The surface that the binder covered on its target, a Streptomyces transcriptional regulator, combined aromatic and small nonpolar side chains on helices with exposed backbone in loops near both ends of the chain. The binder was a 69-residue miniprotein with two helices.

Target sequence: MDGPLFATASRNGGLGQSAARTWRQLESHGAAGATVEELCASVGYQPSTILKHLKGLARFGMVEEREGRWRPTGKSQWEAASEHGLTEPA

Starting binder sequence: SFRAAVYAQMRILRANRARLRRQLRRKDREFFRKKRNGKSSEEVEEQIAELSNKIALINNLLDELKALI

Computed backbone of the complex, before any changes:
Amino acid sequence: MDGPLFATASRNGGLGQSAARTWRQLESHGAAGATVEELCASVGYQPSTILKHLKGLARFGMVEEREGRWRPTGKSQWEAASEHGLTEPA
Amino acid sequence: SFRAAVYAQMRILRANRARLRRQLRRKDREFFRKKRNGKSSEEVEEQIAELSNKIALINNLLDELKALI
Repeated sequence: MDGPLFATASRNGGLGQSAARTWRQLESHGAAGATVEELCASVGYQPSTILKHLKGLARFGMVEEREGRWRPTGKSQWEAASEHGLTEPA
Repeated sequence: SFRAAVYAQMRILRANRARLRRQLRRKDREFFRKKRNGKSSEEVEEQIAELSNKIALINNLLDELKALI
């Protein structure tokens, strides 16, 4: 079941509601990862949408790209949030 | 003690989310001003996306914590 990480809509296509599908599909490929084309075929979004999702996840350090193939880095959502100061008092 | 720690973490996440939501509202107003004036909005759009993504991350963590209690 999709986590609510993506429940907040982004006006400009960041990690909104649709990115959860992209993330879940990428995770299912495991360490082998996936190309944008493979994710498009699996999820059904346009390539530019998939790429926008992946770039948003990469800003959190949760995915990385190498020679056109995207992979989970293994960084958890908690680790990403902590690194961005979201888990500590302001 | 476990439940108290979870509630304390949830309070921190909610406070940070409220702060980010205030920042997002300010950026949203800035975005519309730029659009009305025919000015470039690309930088503001990127800032809005980043704030939205941080809020989304907090929402997911809150749901995970709720499942623990």

All structures and binding changes described here were predicted by computation, not measured. Each mutant was made from the best design so far, the incumbent, and compared with it.

## E45F

The first edit, E45F in the binder's second helix, was neither favored nor disfavored by the calculation. The glutamate had only grazed target N12, and the phenylalanine only grazed target R11, so the ring apparently found little surface to bury. The starting design remained the incumbent.

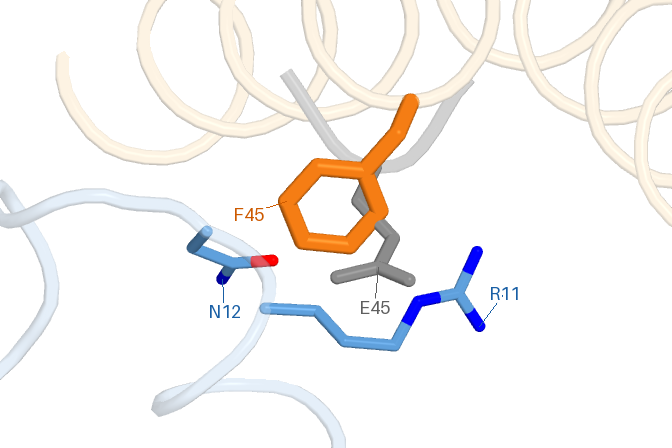
Binder edit E45F, with the old side chain in gray, the new one in orange, and target R11 and N12 in blue. In every panel, a dashed line is a polar contact in that particular model; the discussion ignores those that don't recur across predictions.

## I12F

The calculation was indifferent to I12F, in the first helix. Isoleucine had rested against target E88 and P89, and the larger ring reached L86 and T87 as well. Meanwhile, binder Q9 moved its hydrogen bond from the backbone of target T87 to that of E88, binder N16 lost its bond to that same E88 backbone, and binder R19 left target A90. Gains and losses may have cancelled, and the edit was not kept.

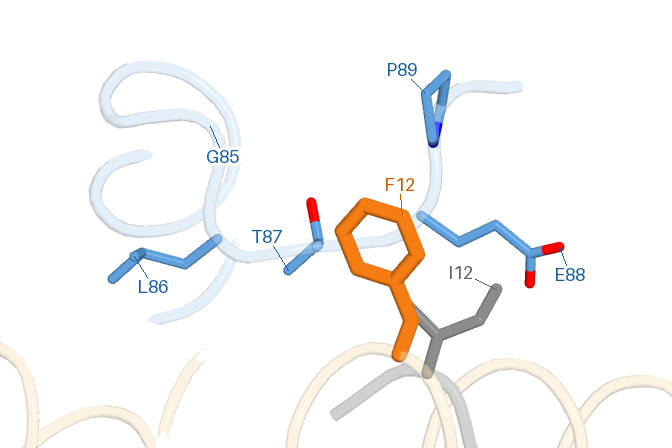
Binder edit I12F beside target residues G85 to P89.

## E45K

Reversing a charge with E45K made no appreciable difference to predicted binding, and the incumbent stood. The binder shifted, and lysine formed no lasting contact to replace the faint one with target N12. Acidic, aromatic and basic side chains thus served about equally at this peripheral site.

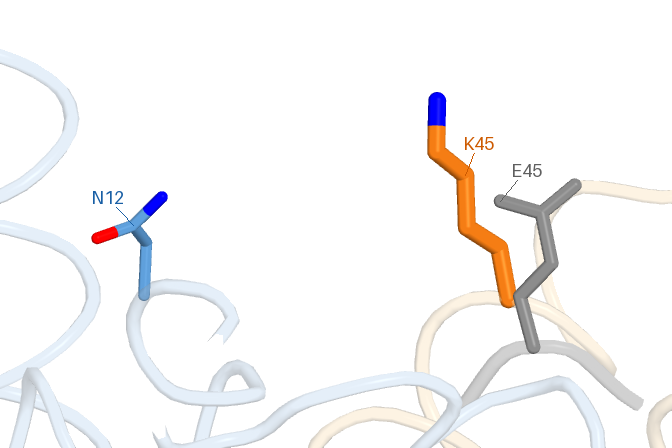
Binder edit E45K with target N12.

## E64K

E64K, late in the second helix, was strongly disfavored by the calculation. Glutamate had formed a hydrogen bond with target W78, whose indole NH is a donor. Lysine, which cannot accept such a bond, merely brushed target Q77. The binder also moved, separating its N60 from target Q77 and its R19 from target A90, so the penalty may have extended beyond the edited site.

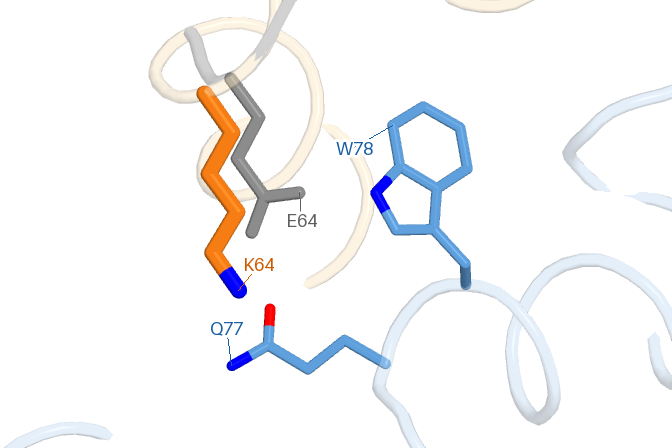
Binder edit E64K with target Q77 and W78.

## N60K

The calculation also heavily disfavored N60K, one helical turn earlier. Asparagine had been hydrogen-bonded to target Q77, whereas the mutant could not be placed reliably on the target. A long, charged lysine was probably a poor substitute for a compact amide that can both donate and accept hydrogen bonds.

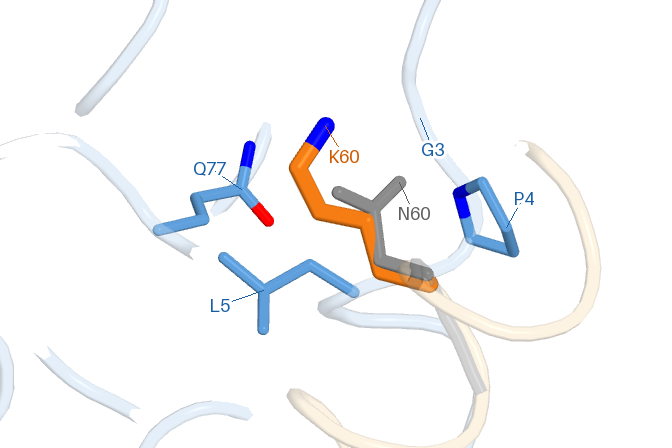
Binder edit N60K, superimposed on the incumbent's pose, with target G3, P4, L5 and Q77.

## L61Q

The L61Q mutant was sharply disfavored. In the incumbent, this second-helix leucine lay against target Q77 and W78; with glutamine, no dependable binding arrangement emerged. The two side chains are similar in size, which suggested that the site needed nonpolar character.

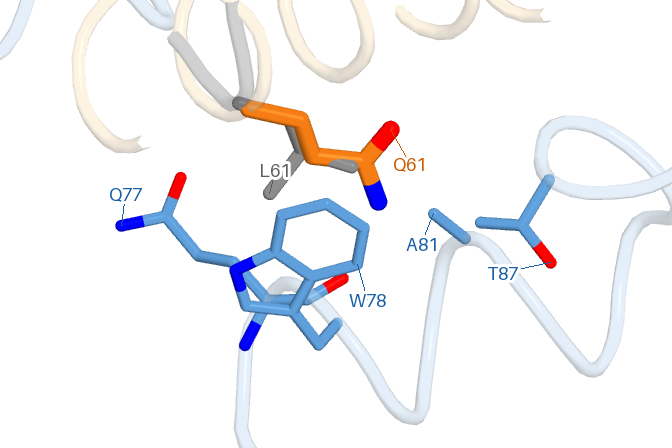
Binder edit L61Q, overlaid on the incumbent's pose, with target Q77, W78, A81 and T87.

## I55Y

I55Y, also in the second helix, was neutral in the calculation and was not retained. Although the binder shifted, neither isoleucine nor tyrosine kept up a contact with the target, which may explain why the extra bulk was tolerated.

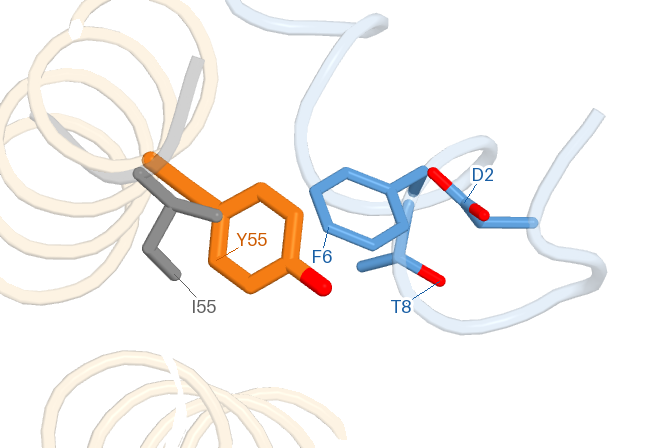
Binder edit I55Y with target D2, F6 and T8.

## F32Q

With F32Q, in the first helix, the mutant came out about level with the incumbent, which stayed in place. A glancing contact with target R11 disappeared, and binder K54 came to lie against target H84. The aromatic ring seemed to have contributed little to the interface.

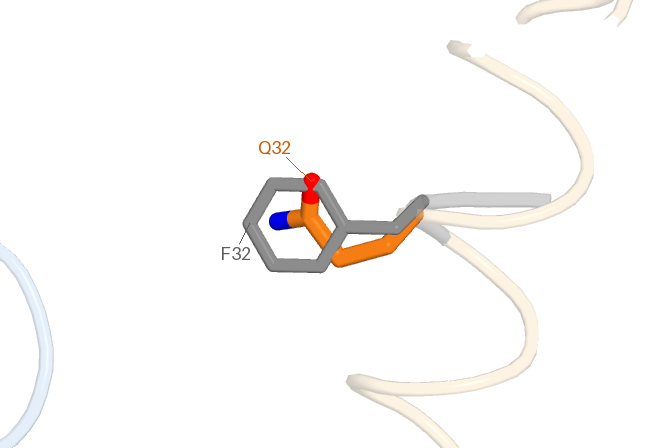
Binder edit F32Q, with the incumbent overlaid on the mutant's pose and no target residue near enough to be drawn.

## L61S

L61S was disfavored by a wide margin. The mutant's position on the target was uncertain, so its contacts could not be read. Serine is both small and polar, and presumably could not replace the leucine's packing against target Q77 and W78.

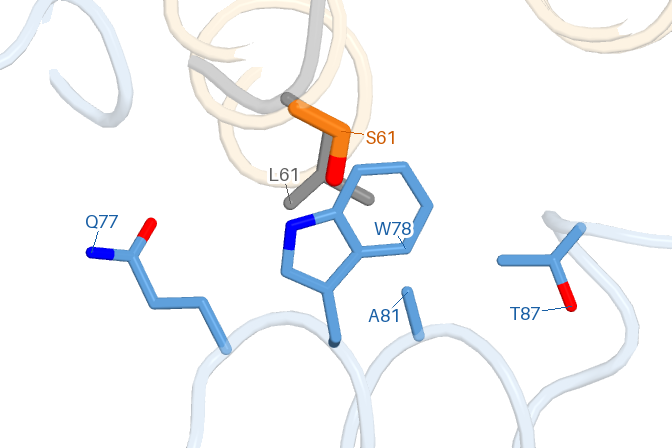
Binder edit L61S, placed in the incumbent's pose, with target Q77, W78, A81 and T87.

## N16D

The calculation strongly disfavored N16D, in the first helix. Asparagine had made hydrogen bonds to the backbone of target L86 and E88, and the aspartate mutant yielded no trustworthy complex. Aspartate has nearly the same shape but lacks the amide's donor group. It may therefore have presented a negative charge to backbone carbonyls that needed a donor.

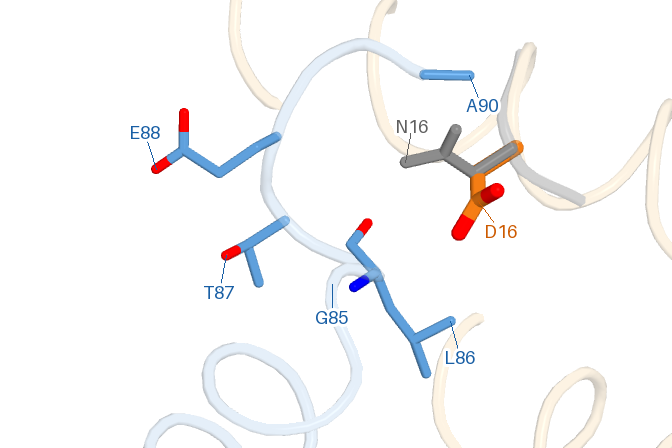
Binder edit N16D, superimposed on the incumbent's pose, with target G85, L86, T87, E88 and A90.

## L61P

Introducing proline with L61P was heavily disfavored. The leucine that had met target Q77 and W78 was gone, and no clear binding mode was found. Proline lacks the backbone NH that a helix relies on, so distortion may have compounded the lost packing.

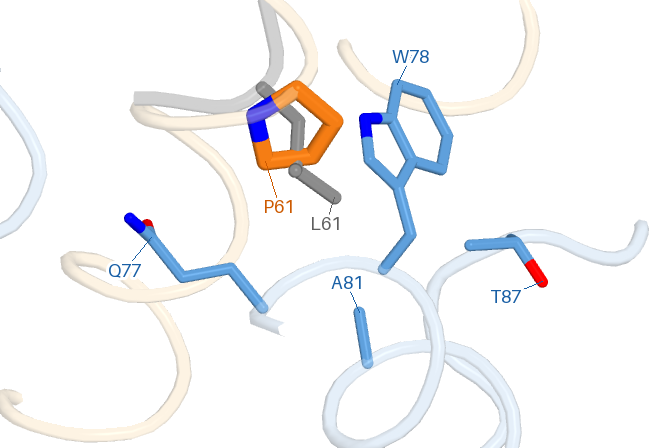
Binder edit L61P, overlaid on the incumbent's pose, with target Q77, W78, A81 and T87.

## L61F

L61F was strongly disfavored as well, and the mutant could not be positioned with confidence. Phenylalanine preserved the nonpolar character of leucine, so hydrophobicity alone appeared insufficient. Its broad, rigid ring probably fitted poorly beside target Q77 and W78.

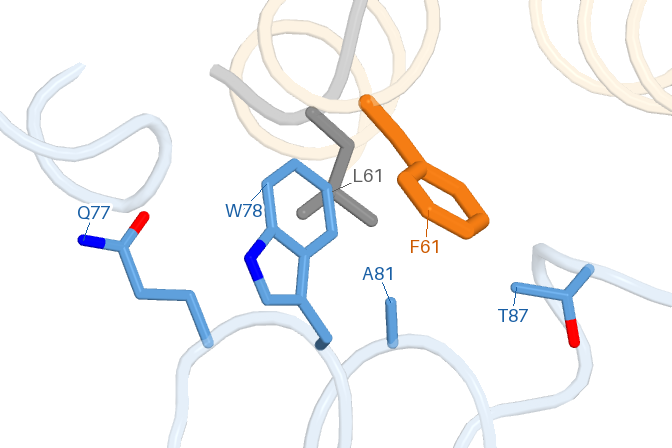
Binder edit L61F with target Q77, W78, A81 and T87.

## L61A

The calculation sharply disfavored L61A, again leaving the binder's placement unresolved. Alanine is nonpolar and suits a helix, but was likely too short to pack against target Q77 and W78. Taken together, the edits at this position implied a need for leucine's size and shape as well as its hydrophobicity.

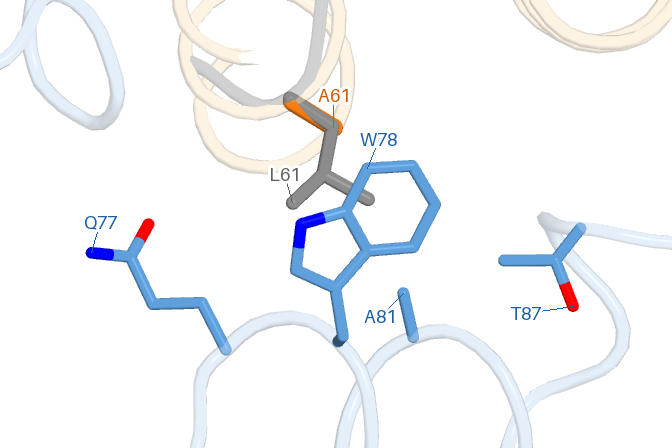
Binder edit L61A, placed in the incumbent's pose, with target Q77, W78, A81 and T87.

## N53W

N53W, in the second helix, left the calculation with no real preference. Asparagine had hydrogen-bonded to the backbone of target L15 and nestled against L15 and F60. Tryptophan instead lay across target G56, R59 and F60, and this packing perhaps offset the lost bond. The starting design was still the incumbent.

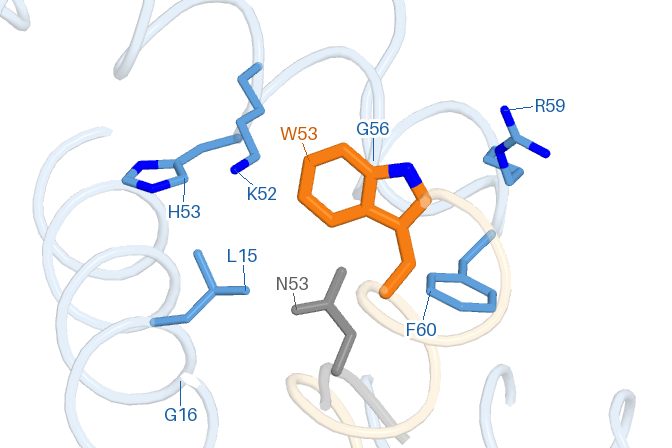
Binder edit N53W with target residues including L15, G56, R59 and F60.

## I48V

I48V, in the second helix, was favored by the calculation, and this mutant became the incumbent. Isoleucine had only skimmed target N12, and the shorter valine had no persistent target contact, so the residue's own contacts did not explain the gain.

The binder did shift, however. Its N53 gained packing and a backbone hydrogen bond with target G13, and its K54 met target H84. Because the latter contact had also appeared with the neutral F32Q, the closer fit at target G13 seemed the likelier contributor.

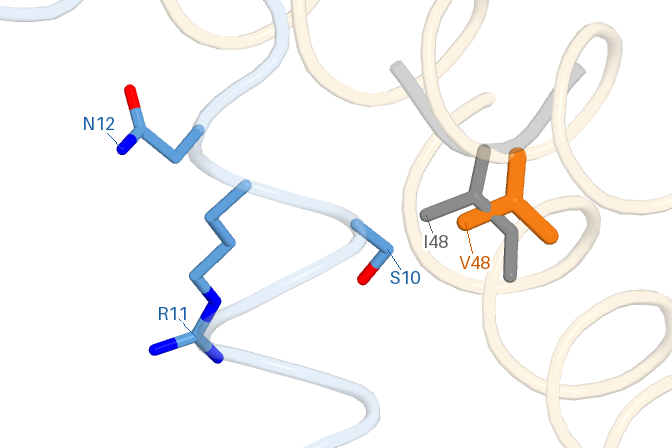
Binder edit I48V with target S10, R11 and N12.

## F31G

Adding F31G to the I48V incumbent left predicted binding essentially unchanged, and the edit was dropped. Neither residue at this first-helix position engaged the target consistently. Glycine generally destabilizes helices, so tolerance at the interface need not have meant tolerance in the fold.

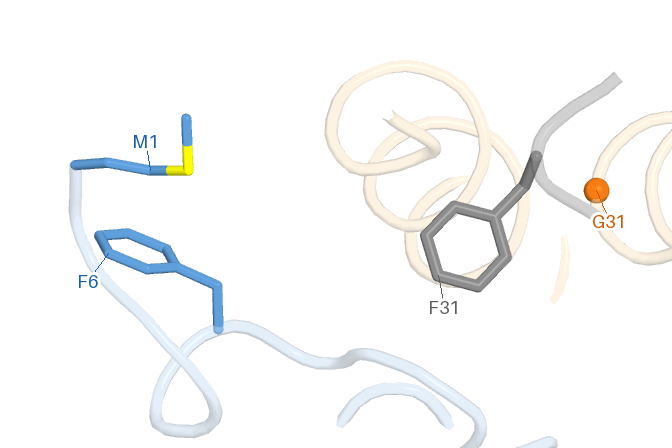
Binder edit F31G with target M1 and F6.

## N53D

The calculation favored N53D, which joined I48V in the incumbent. Asparagine had hydrogen-bonded to the backbone of target G13, G14 and L15. Aspartate gave up the glycine contacts but kept the bond to target L15 and the packing against L15 and F60, and it formed a salt bridge with target R59.

Binder E46 also paired with that arginine and binder E50 settled against it, while binder K54 left target H84. Charge complementarity probably outweighed the losses, a reading consistent with the uncharged tryptophan having reached target R59 without benefit.

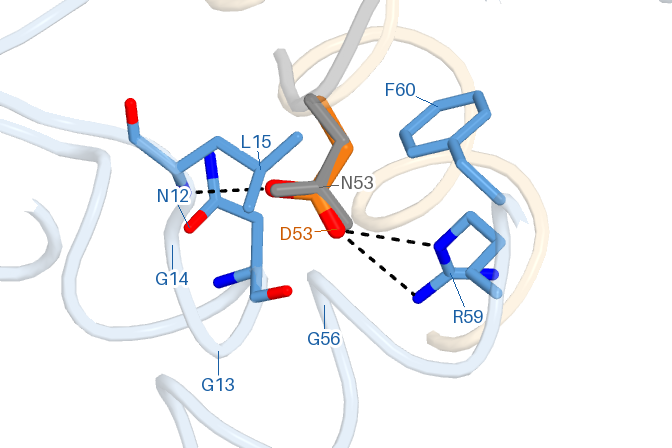
Binder edit N53D with target residues including G13, G14, L15, R59 and F60.

## The resulting design

The best design carried I48V and N53D, and the calculation strongly favored it over the start.

Final binder sequence: SFRAAVYAQMRILRANRARLRRQLRRKDREFFRKKRNGKSSEEVEEQVAELSDKIALINNLLDELKALI

Its interface was predicted with confidence. It also included salt bridges from binder R21 to target D2 and from binder D28 to target R11, although no mutant tested them directly.

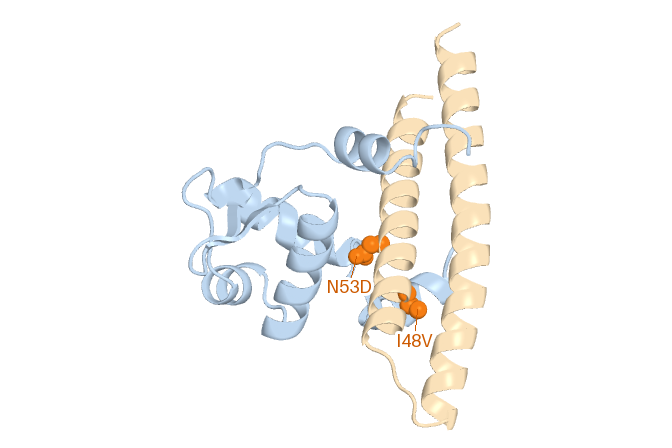
The whole final complex, with the target in pale blue, the binder in pale orange, and the side chains from I48V and N53D as orange spheres.

For this target, the predictions favored a closely fitted leucine at binder position 61, against target Q77 and W78, flanked by the hydrogen-bonding binder residues N60 and E64. They favored a neutral amide at binder position 16, facing the backbone of the target's C-terminal loop, but an aspartate at binder position 53, within reach of target R59. The same asparagine-to-aspartate edit thus had opposite effects in different surroundings. Valine was preferred to isoleucine at binder position 48, probably for an indirect reason.

The changes to avoid, by these predictions, were lysine at binder position 60 or 64, aspartate at 16, and polar, small, aromatic or helix-breaking residues at 61. Added aromatic bulk at binder positions 12, 45, 53 and 55 was tolerated but brought no predicted gain.